Substitutions in a nanobody directed at a bacterial thioredoxin family protein

The target is a thioredoxin family protein from bacteria, with the sequence: MALLESAPHAEDFLAPDFRLRDVIWDRDVSRDEVAGPHGMLVMFMCNHCPYVQRILDGIVAVGRDYQQSGVGIVAINPNDPAVVPEDSPERMRQLAHEKRFTFPYLFDPSQDTARAYGAVCTPEFMLFDRDLRLVWHGQFDDARPGNDRPVTGRDLRAALDALCLNRPIPEPPARSVGCSIKWRPA

The starting nanobody, numbered sequentially rather than by an antibody scheme, is: DVQLVESGGGLVQPGGSLRLSCAASGRTFSINTMGWFRQAPGKEREFVVAINRRGGTNDAVSLEGRFTISRDNAKNTVYLQINSLRPEDTAVYYCASVADYVLLTDGDAEYIDYWGQGTLVTVSS

Backbone model:
């Protein structure tokens, strides 16, 4: 398992299209179905990663708190379950049910969506505005498996609040850090 | 707050059909996951079927597709169509609500945010 920071994007990055299977309701979900009038939050996350597990209750809280915000929220698991069985669609559905997710949890079997978005690790948080332009790509907060910092979602929530209020979106204090995506062998 | 009021229960013969309605009040109805549960005499309340805001559905496996849920967001109403009724379908049927996108399935009765009062369906033997 390699620990990575999220990668920067070129200016004017537009949210790539997707149509992926949601494990919760077992149907396909598209980018346009997720996108809301204020924009879209795309979270790359997985079941097995300690960095995701550390903040998972915070992620669920953000999902609930911003459910009616006008920002569509989606989680995408980019890992190959042949490499990491804990990230299988069945295990994804179990986690989403246990934690009572209020947003789709999509499986990316080809990994084409993760590549198109430029995701390199889980967790990653990409916030897009109403025109689907990337406006923020940073950490959830400063909580890590090895520290006692509270899980608050402080940095993501500041970005979400600014987007919802049509105010300047603050620079993220740091890139997201997490477990490398488990890619299928070439 | 959400209030749920079921109607449409009654006495039916085996093989018959019934349509139950659940009138919901509250501004969040159109975004909630809605479902039907039932409770037969002497048994625990069991999951029947659920529908999310976008029309996705999840059915209890044991009920063989005889139960169909639908929603009319303009009327704030959820429906349960019950076909090919059997005596073992005799139960009080309850409308239920949880936050949008939350999955409802077997065993979830303890996690429901809002219940209706129930409507009795009796299938003659």
């Amino acid at each position: 398992m390699a620990l990575l920071e999220s990668a920067p994007h070129a200016e004017d990055f537009l949210a790539p299209d997707f149509r992926l299977r949601d494990v919760i309701w077992d149907r396909d979900v598209s980018r346009d179905e997720v996108a809301g009038p204020h924009g879209m939050l795309v979270m790359f996350m997985c079941n097995h990663c300690p960095y995701v597990q550390r903040i998972l209750d915070g992620i669920v809280a953000v999902g609930r708190d911003y459910q009616q915000s006008g920002v569509g929220i989606v989680a995408i698991n980019p890992n190959d379950p042949a490499v990491v069985p804990e990230d299988s669609p069945e295990r994804m559905r179990q986690l989403a049910h246990e934690k009572r997710f209020t947003f789709p949890y999509l499986f990316d079997p080809s990994q084409d969506t993760a590549r198109a978005y430029g995701a390199v690790c889980t967790p990653e948080f990409m916030l897009f505005d109403r025109d689907l332009r990337l406006v923020w790509h940073g950490q959830f907060d400063d909580a890590r498996p090895g520290n006692d910092r509270p899980v608050t979602g402080r940095d993501l929530r500041a970005a979400l609040d600014a987007l919802c209020l049509n105010r300047p979106i603050p620079e993220p204090p740091a890139r997201s850090v997490g477990c490398s995506i488990k890619w299928r062998p070439a | 707050d959400v209030q749920l009021v079921e109607s449409g229960g009654g006495l039916v013969q085996p093989g018959g059909s019934l349509r139950l309605s659940c009138a919901a009040s509250g501004r969040t109805f159109s975004i909630n996951t809605m479902g039907w549960f039932r409770q037969a005499p002497g048994k625990e309340r069991e999951f029947v079927v659920a529908i999310n805001r976008r029309g996705g559905t999840n059915d209890a496996v044991s009920l063989e597709g005889r139960f169909t849920i639908s929603r009319d967001n303009a009327k704030n109403t959820v429906y349960l169509q019950i076909n090919s009724l059997r005596p073992e379908d005799t139960a009080v049927y309850y409308c239920a609500s949880v936050a949008d996108y939350v999955l409802l399935t077997d065993g979830d009765a303890e996690y429901i945010d809002y219940w209706g009062q129930g409507t009795l369906v009796t299938v003659s033997s």

All structures and outcomes described here are computed predictions, and no binding has been measured.

1. The first variant combines T57I in CDR2 with D108M in CDR3, and ranks far lower than the starting design. Position 57 only grazes target W25 with either side chain. Methionine still lies against target H97 but lacks the aspartate's hydrogen bond to it, and binder L103 and T105 lose their H97 contacts too. This loosening may account for the decline.

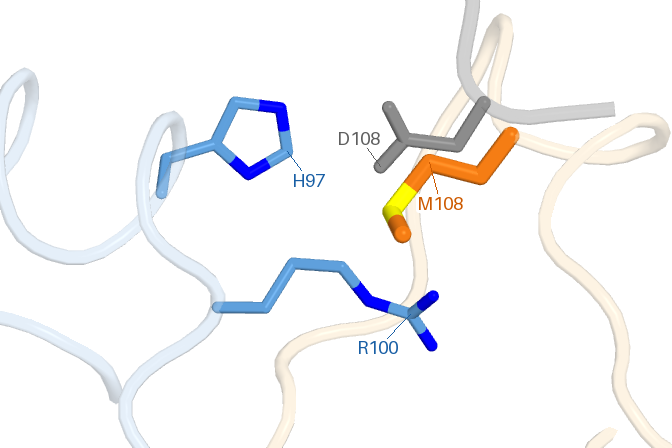
D108M beside target H97 and R100, with the old side chain in gray, the new in orange and target residues in blue. Each close-up shows one of several predicted models, with close polar atoms joined by dashes; the text counts only contacts that most of the models share.

2. With I31T in CDR1 and R54F in CDR2, predicted binding is essentially unchanged. Threonine hydrogen-bonds to target Q68, where isoleucine merely rested, while phenylalanine gives up the arginine's hydrogen bond to the backbone of target E33. Gain and loss may cancel, and the starting nanobody remains the working design.

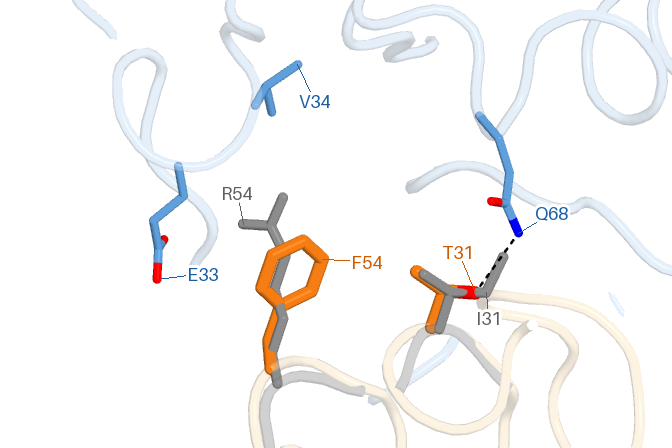
R54F and I31T with target E33, V34 and Q68.

3. The CDR3 substitutions A99T and Y101V are expected to hurt greatly. Binder Y101 lies among target I24, W25, T102, F103 and P104 and hydrogen-bonds to target D22, whereas A99 makes only glancing contacts. The variant cannot be placed reliably, but a short valine would plausibly leave that pocket underfilled and D22 without its partner.

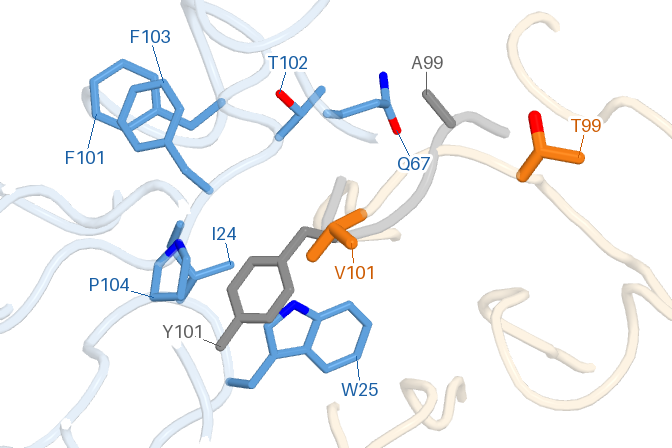
Y101V and A99T with target I24, W25, Q67 and F101 to P104.

4. Pairing A50L with D108N makes predicted binding much weaker. In the working design, A50 sits at the fringe of target W25 and D108 hydrogen-bonds to target H97. Leucine might crowd the tryptophan, but without a dependable model of the complex the cause stays open.

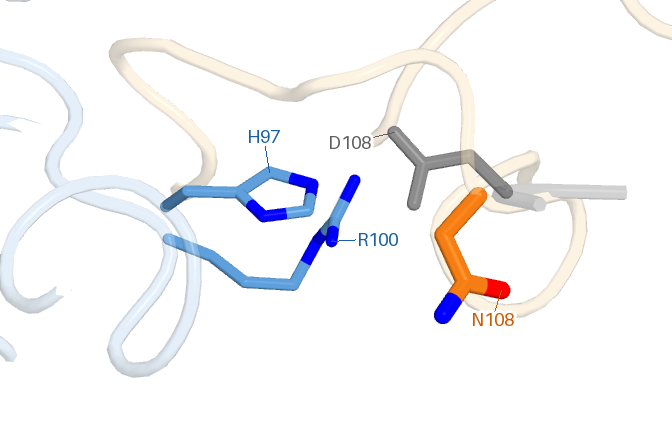
D108N, laid onto the earlier design's pose, near target H97 and R100.

5. The variant carrying Y101W and L104F ranks lower. Tryptophan keeps the hydrogen bond to target D22 and also reaches target V29, while phenylalanine loses the leucine's faint contact with target W25. Binder L103 and T105 no longer lie against target H97, suggesting that the larger rings unsettle the rest of CDR3.

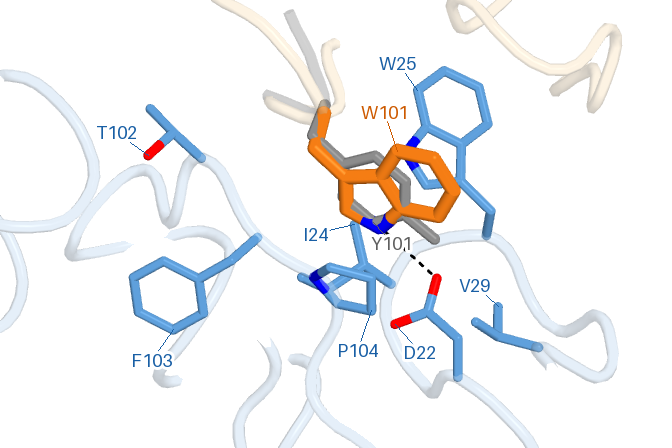
Y101W among target D22, I24, W25, V29 and T102 to P104.

6. Predicted binding is weaker with V102Q and Y111D. Both CDR3 positions stay against target R100, and the aspartate adds a salt bridge to it. The charge pair may fail to repay the loss of nonpolar surface along the arginine's hydrocarbon stem.

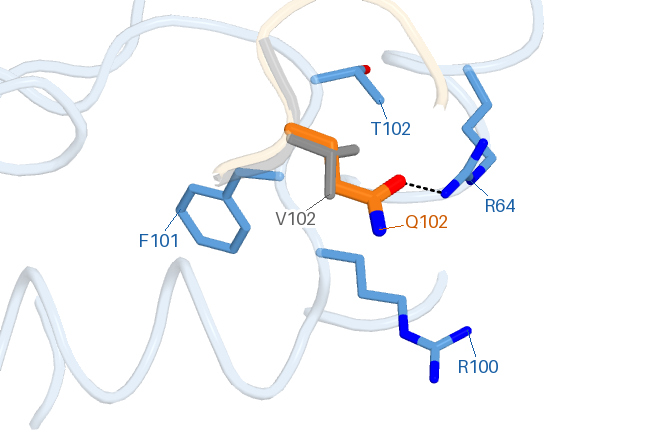
V102Q near target R64, R100, F101 and T102.

7. L104V with Y111E ranks about level with the working design. Position 104 remains marginal to target W25. Glutamate replaces the tyrosine's packing against target R100 with a salt bridge and a backbone hydrogen bond, and binder D113 also pairs with that arginine. These gains bring no evident advantage, perhaps because exposed charges are already well solvated.

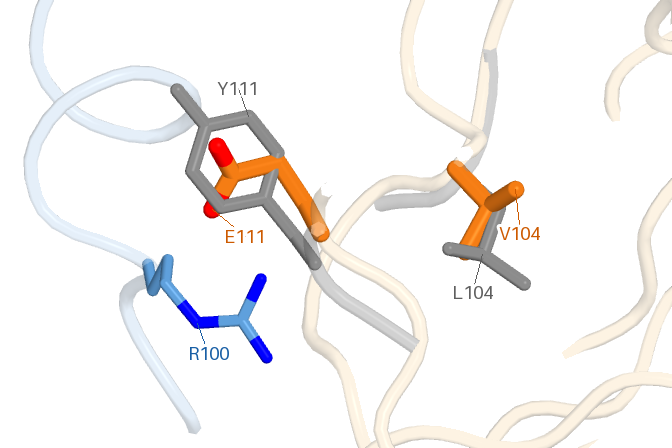
Y111E and L104V with target R100.

8. R54F together with Y101H ranks higher, and both enter the working design. Histidine preserves the hydrogen bonds to target D22 and W25 and most of the tyrosine's packing, while phenylalanine rests against target E33. Binder T28, I31 and A50 gain contacts with target Q68, Q67 and W25, respectively. The smaller ring at 101 may let the loops settle closer, although neither substitution is tested alone.

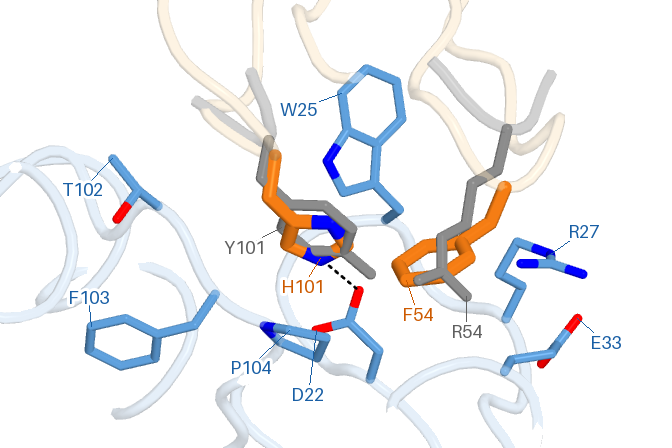
Y101H and R54F with target D22, W25, R27, E33 and T102 to P104.

9. Introducing N52D and L103A weakens predicted binding sharply. Aspartate still touches target W25 but brings a negative charge close to target D22. Alanine scarcely reaches target I24 and W25, which leucine covers along with H97. Repulsion and lost hydrophobic contact probably both contribute.

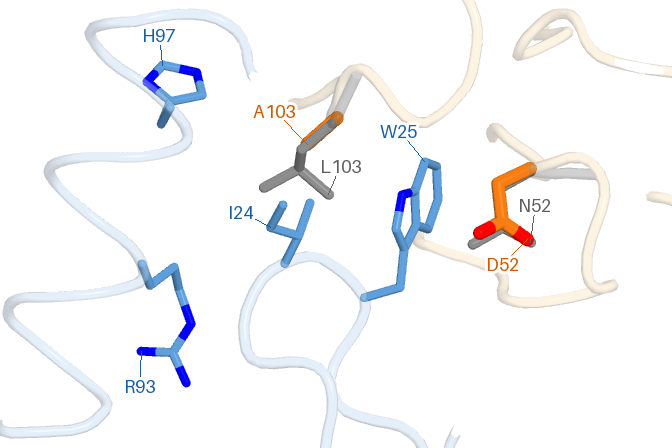
L103A and N52D with target I24, W25, R93 and H97.

10. I31T and L103P are expected to help, and both are carried forward. Threonine lies against target Q67 and hydrogen-bonds to it through its own backbone. Proline keeps target I24 and W25 covered, though it leaves H97. Binder A99 takes over a backbone bond to Q67 from binder D100, which gains a salt bridge with target R64. Proline may stiffen CDR3 in a suitable shape, but its share cannot be separated from the threonine's.

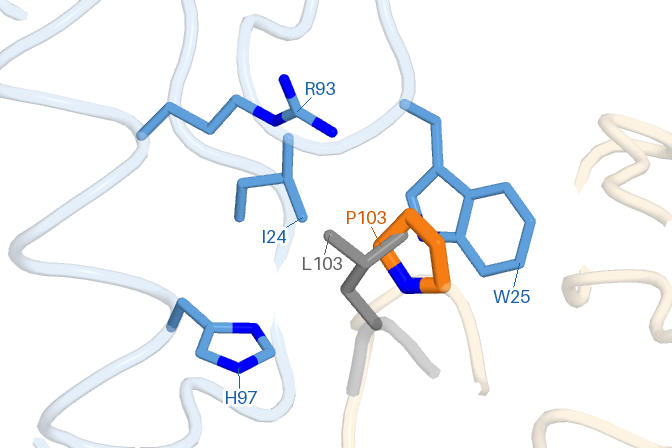
L103P beside target I24, W25, R93 and H97.

11. N32R and V102Y make little difference to the ranking and are not retained. Arginine forfeits the asparagine's hydrogen bond to target Q67, and tyrosine meets target I24 and H97 just as valine does. Two polar contacts elsewhere in CDR3 also disappear, so the contacts do not explain why the pair is tolerated.

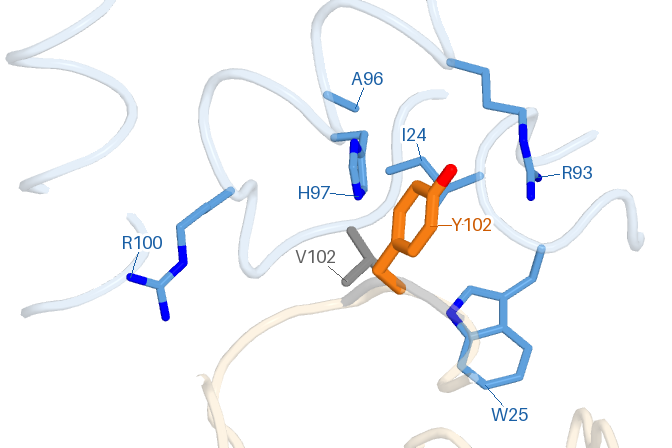
V102Y among target I24, W25, R93, A96, H97 and R100.

12. Predicted binding holds steady with N32L and A99L, leaving the working design as it is. Position 32 loses its hydrogen bond to target Q67, whereas leucine at 99 keeps its backbone bond and adds packing against target R64, Q67 and Q68. The extra contact may offset the polar loss.

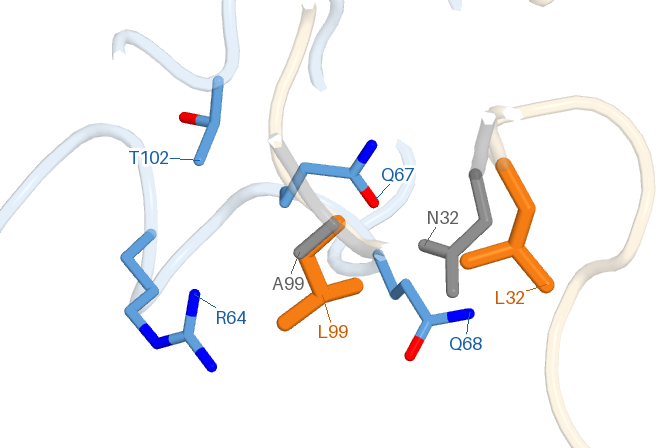
A99L and N32L with target R64, Q67, Q68 and T102.

13. The combination of G56L and Y111K ranks far lower. Leucine contacts target W25 and R27 more fully than glycine, and lysine stays against target R100. However, binder T33 and P103 come away from target W25 and I24, respectively, and binder D108 loses its salt bridge with R100. Replacing a flexible glycine may distort CDR2, and the added positive charge may also contribute.

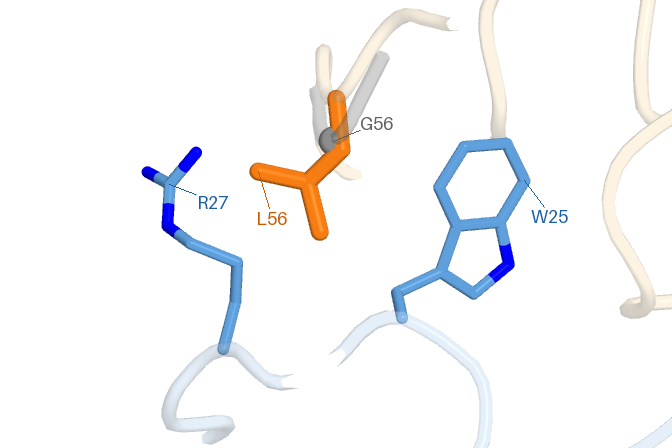
G56L beside target W25 and R27.

14. D108N with Y111R is expected neither to help nor to hurt, and is not kept. Asparagine drops the salt bridge to target R100, and arginine lies against that residue despite their like charges. The contacts would suggest a penalty, so charge at these two positions appears to matter little here.

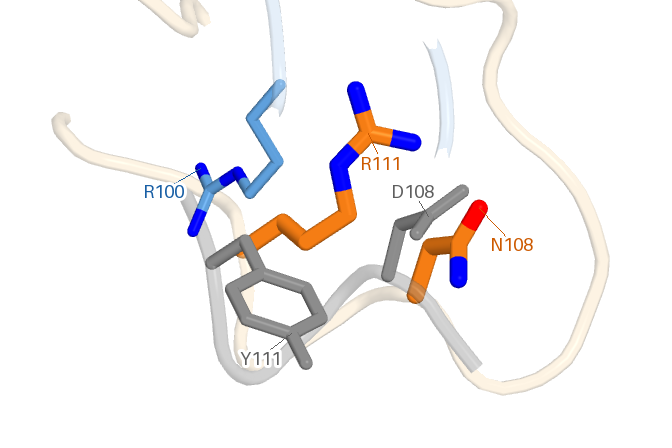
Y111R and D108N with target R100.

15. T31I and P103K give much weaker predicted binding. Isoleucine touches target Q68 instead of bonding to Q67, while lysine keeps contact with target I24 and W25 and hydrogen-bonds to the I24 backbone. Binder A99 loses its bond to Q67, and binder D100 its salt bridge with target R64. Undoing the arrangement gained in variant 10 is a plausible cause.

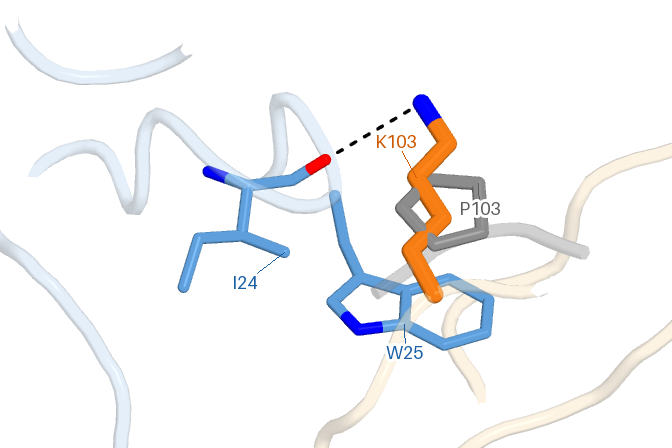
P103K beside target I24 and W25.

16. A variant bearing N52L and F54R ranks far lower. In the working design, N52 lies against target W25, and F54 spans target V29, E33, V34 and P104. No trustworthy binding geometry emerges for the variant. Arginine may suit that largely nonpolar patch poorly, but the starting design accommodates it, so the leucine could matter as much.

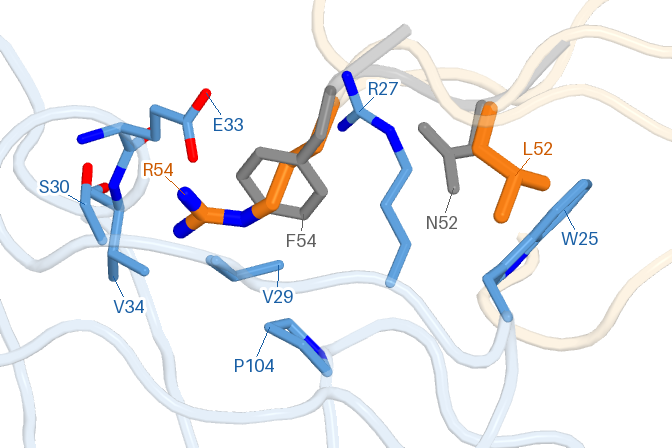
F54R and N52L, laid onto the earlier design's pose, with target W25, R27, V29, S30, E33, V34 and P104.

17. N58Q and D100A are expected to hurt. The longer glutamine retains little of the asparagine's contact with target W25. Alanine still touches target R100 but cannot form the aspartate's salt bridges with target R64 and R100, and binder H101 loses its backbone bond to W25. Losses on either side of the site could be responsible.

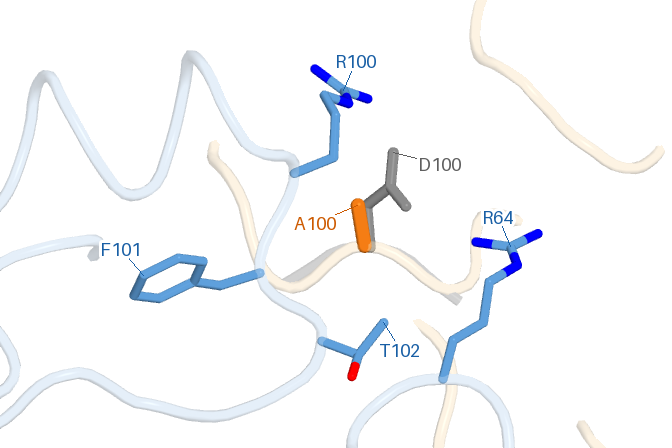
D100A near target R64, R100, F101 and T102.

18. With T28S and V102L, predicted binding is stronger, and the variant becomes the working design. Serine has less contact with target Q68 than threonine does. Leucine lies against target H97 and R100, where valine met I24 and H97. A better fit of the longer nonpolar side chain is a reasonable inference, though the serine may play a part.

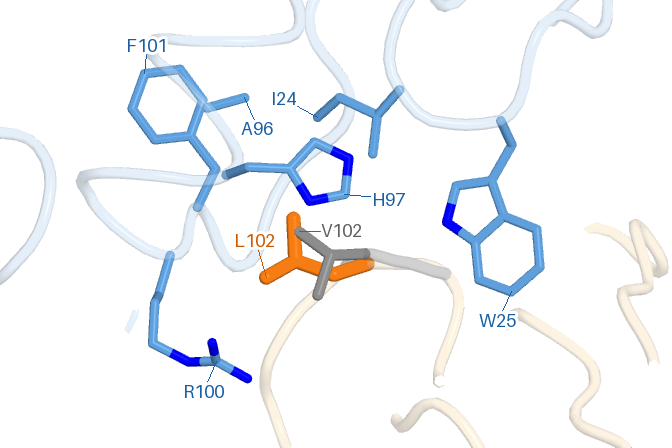
V102L among target I24, W25, A96, H97, R100 and F101.

The best design overall carries T28S, I31T, R54F, Y101H, V102L and L103P. It ranks far higher than the start, and its interface is predicted with confidence. Its sequence is: DVQLVESGGGLVQPGGSLRLSCAASGRSFSTNTMGWFRQAPGKEREFVVAINRFGGTNDAVSLEGRFTISRDNAKNTVYLQINSLRPEDTAVYYCASVADHLPLTDGDAEYIDYWGQGTLVTVSS

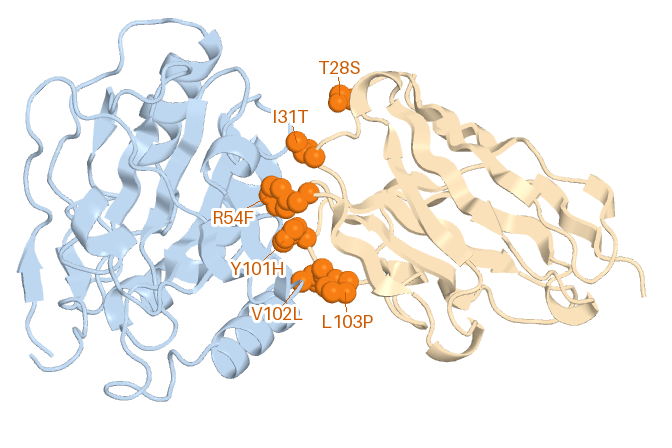
The final complex, with the target in pale blue, the binder in pale orange and side chains that differ from the start as orange spheres.

The predictions favor a binder anchored by a compact, hydrogen-bonding ring at position 101, with histidine reaching target D22 among I24, W25 and T102 to P104. Beside it, they favor an aspartate at 100 between target R64 and R100, a leucine at 102 against target H97 and R100, and a proline at 103 over target I24 and W25. Binder T33, N52 and N58 also surround that tryptophan, and phenylalanine at 54 covers the patch around target V29 and V34. In CDR1, binder R27, T31 and N32 supply polar partners for target Q67 and Q68.

Because substitutions come in pairs, the cautions are tentative. The predictions disfavor valine or tryptophan at binder position 101, alanine or lysine at 103, glutamine at 102, removal of the charge at 100, an acid at 52 near target D22, and leucine at 50, 52 or 56. Variants that add a salt bridge from position 111 to target R100 show no predicted gain.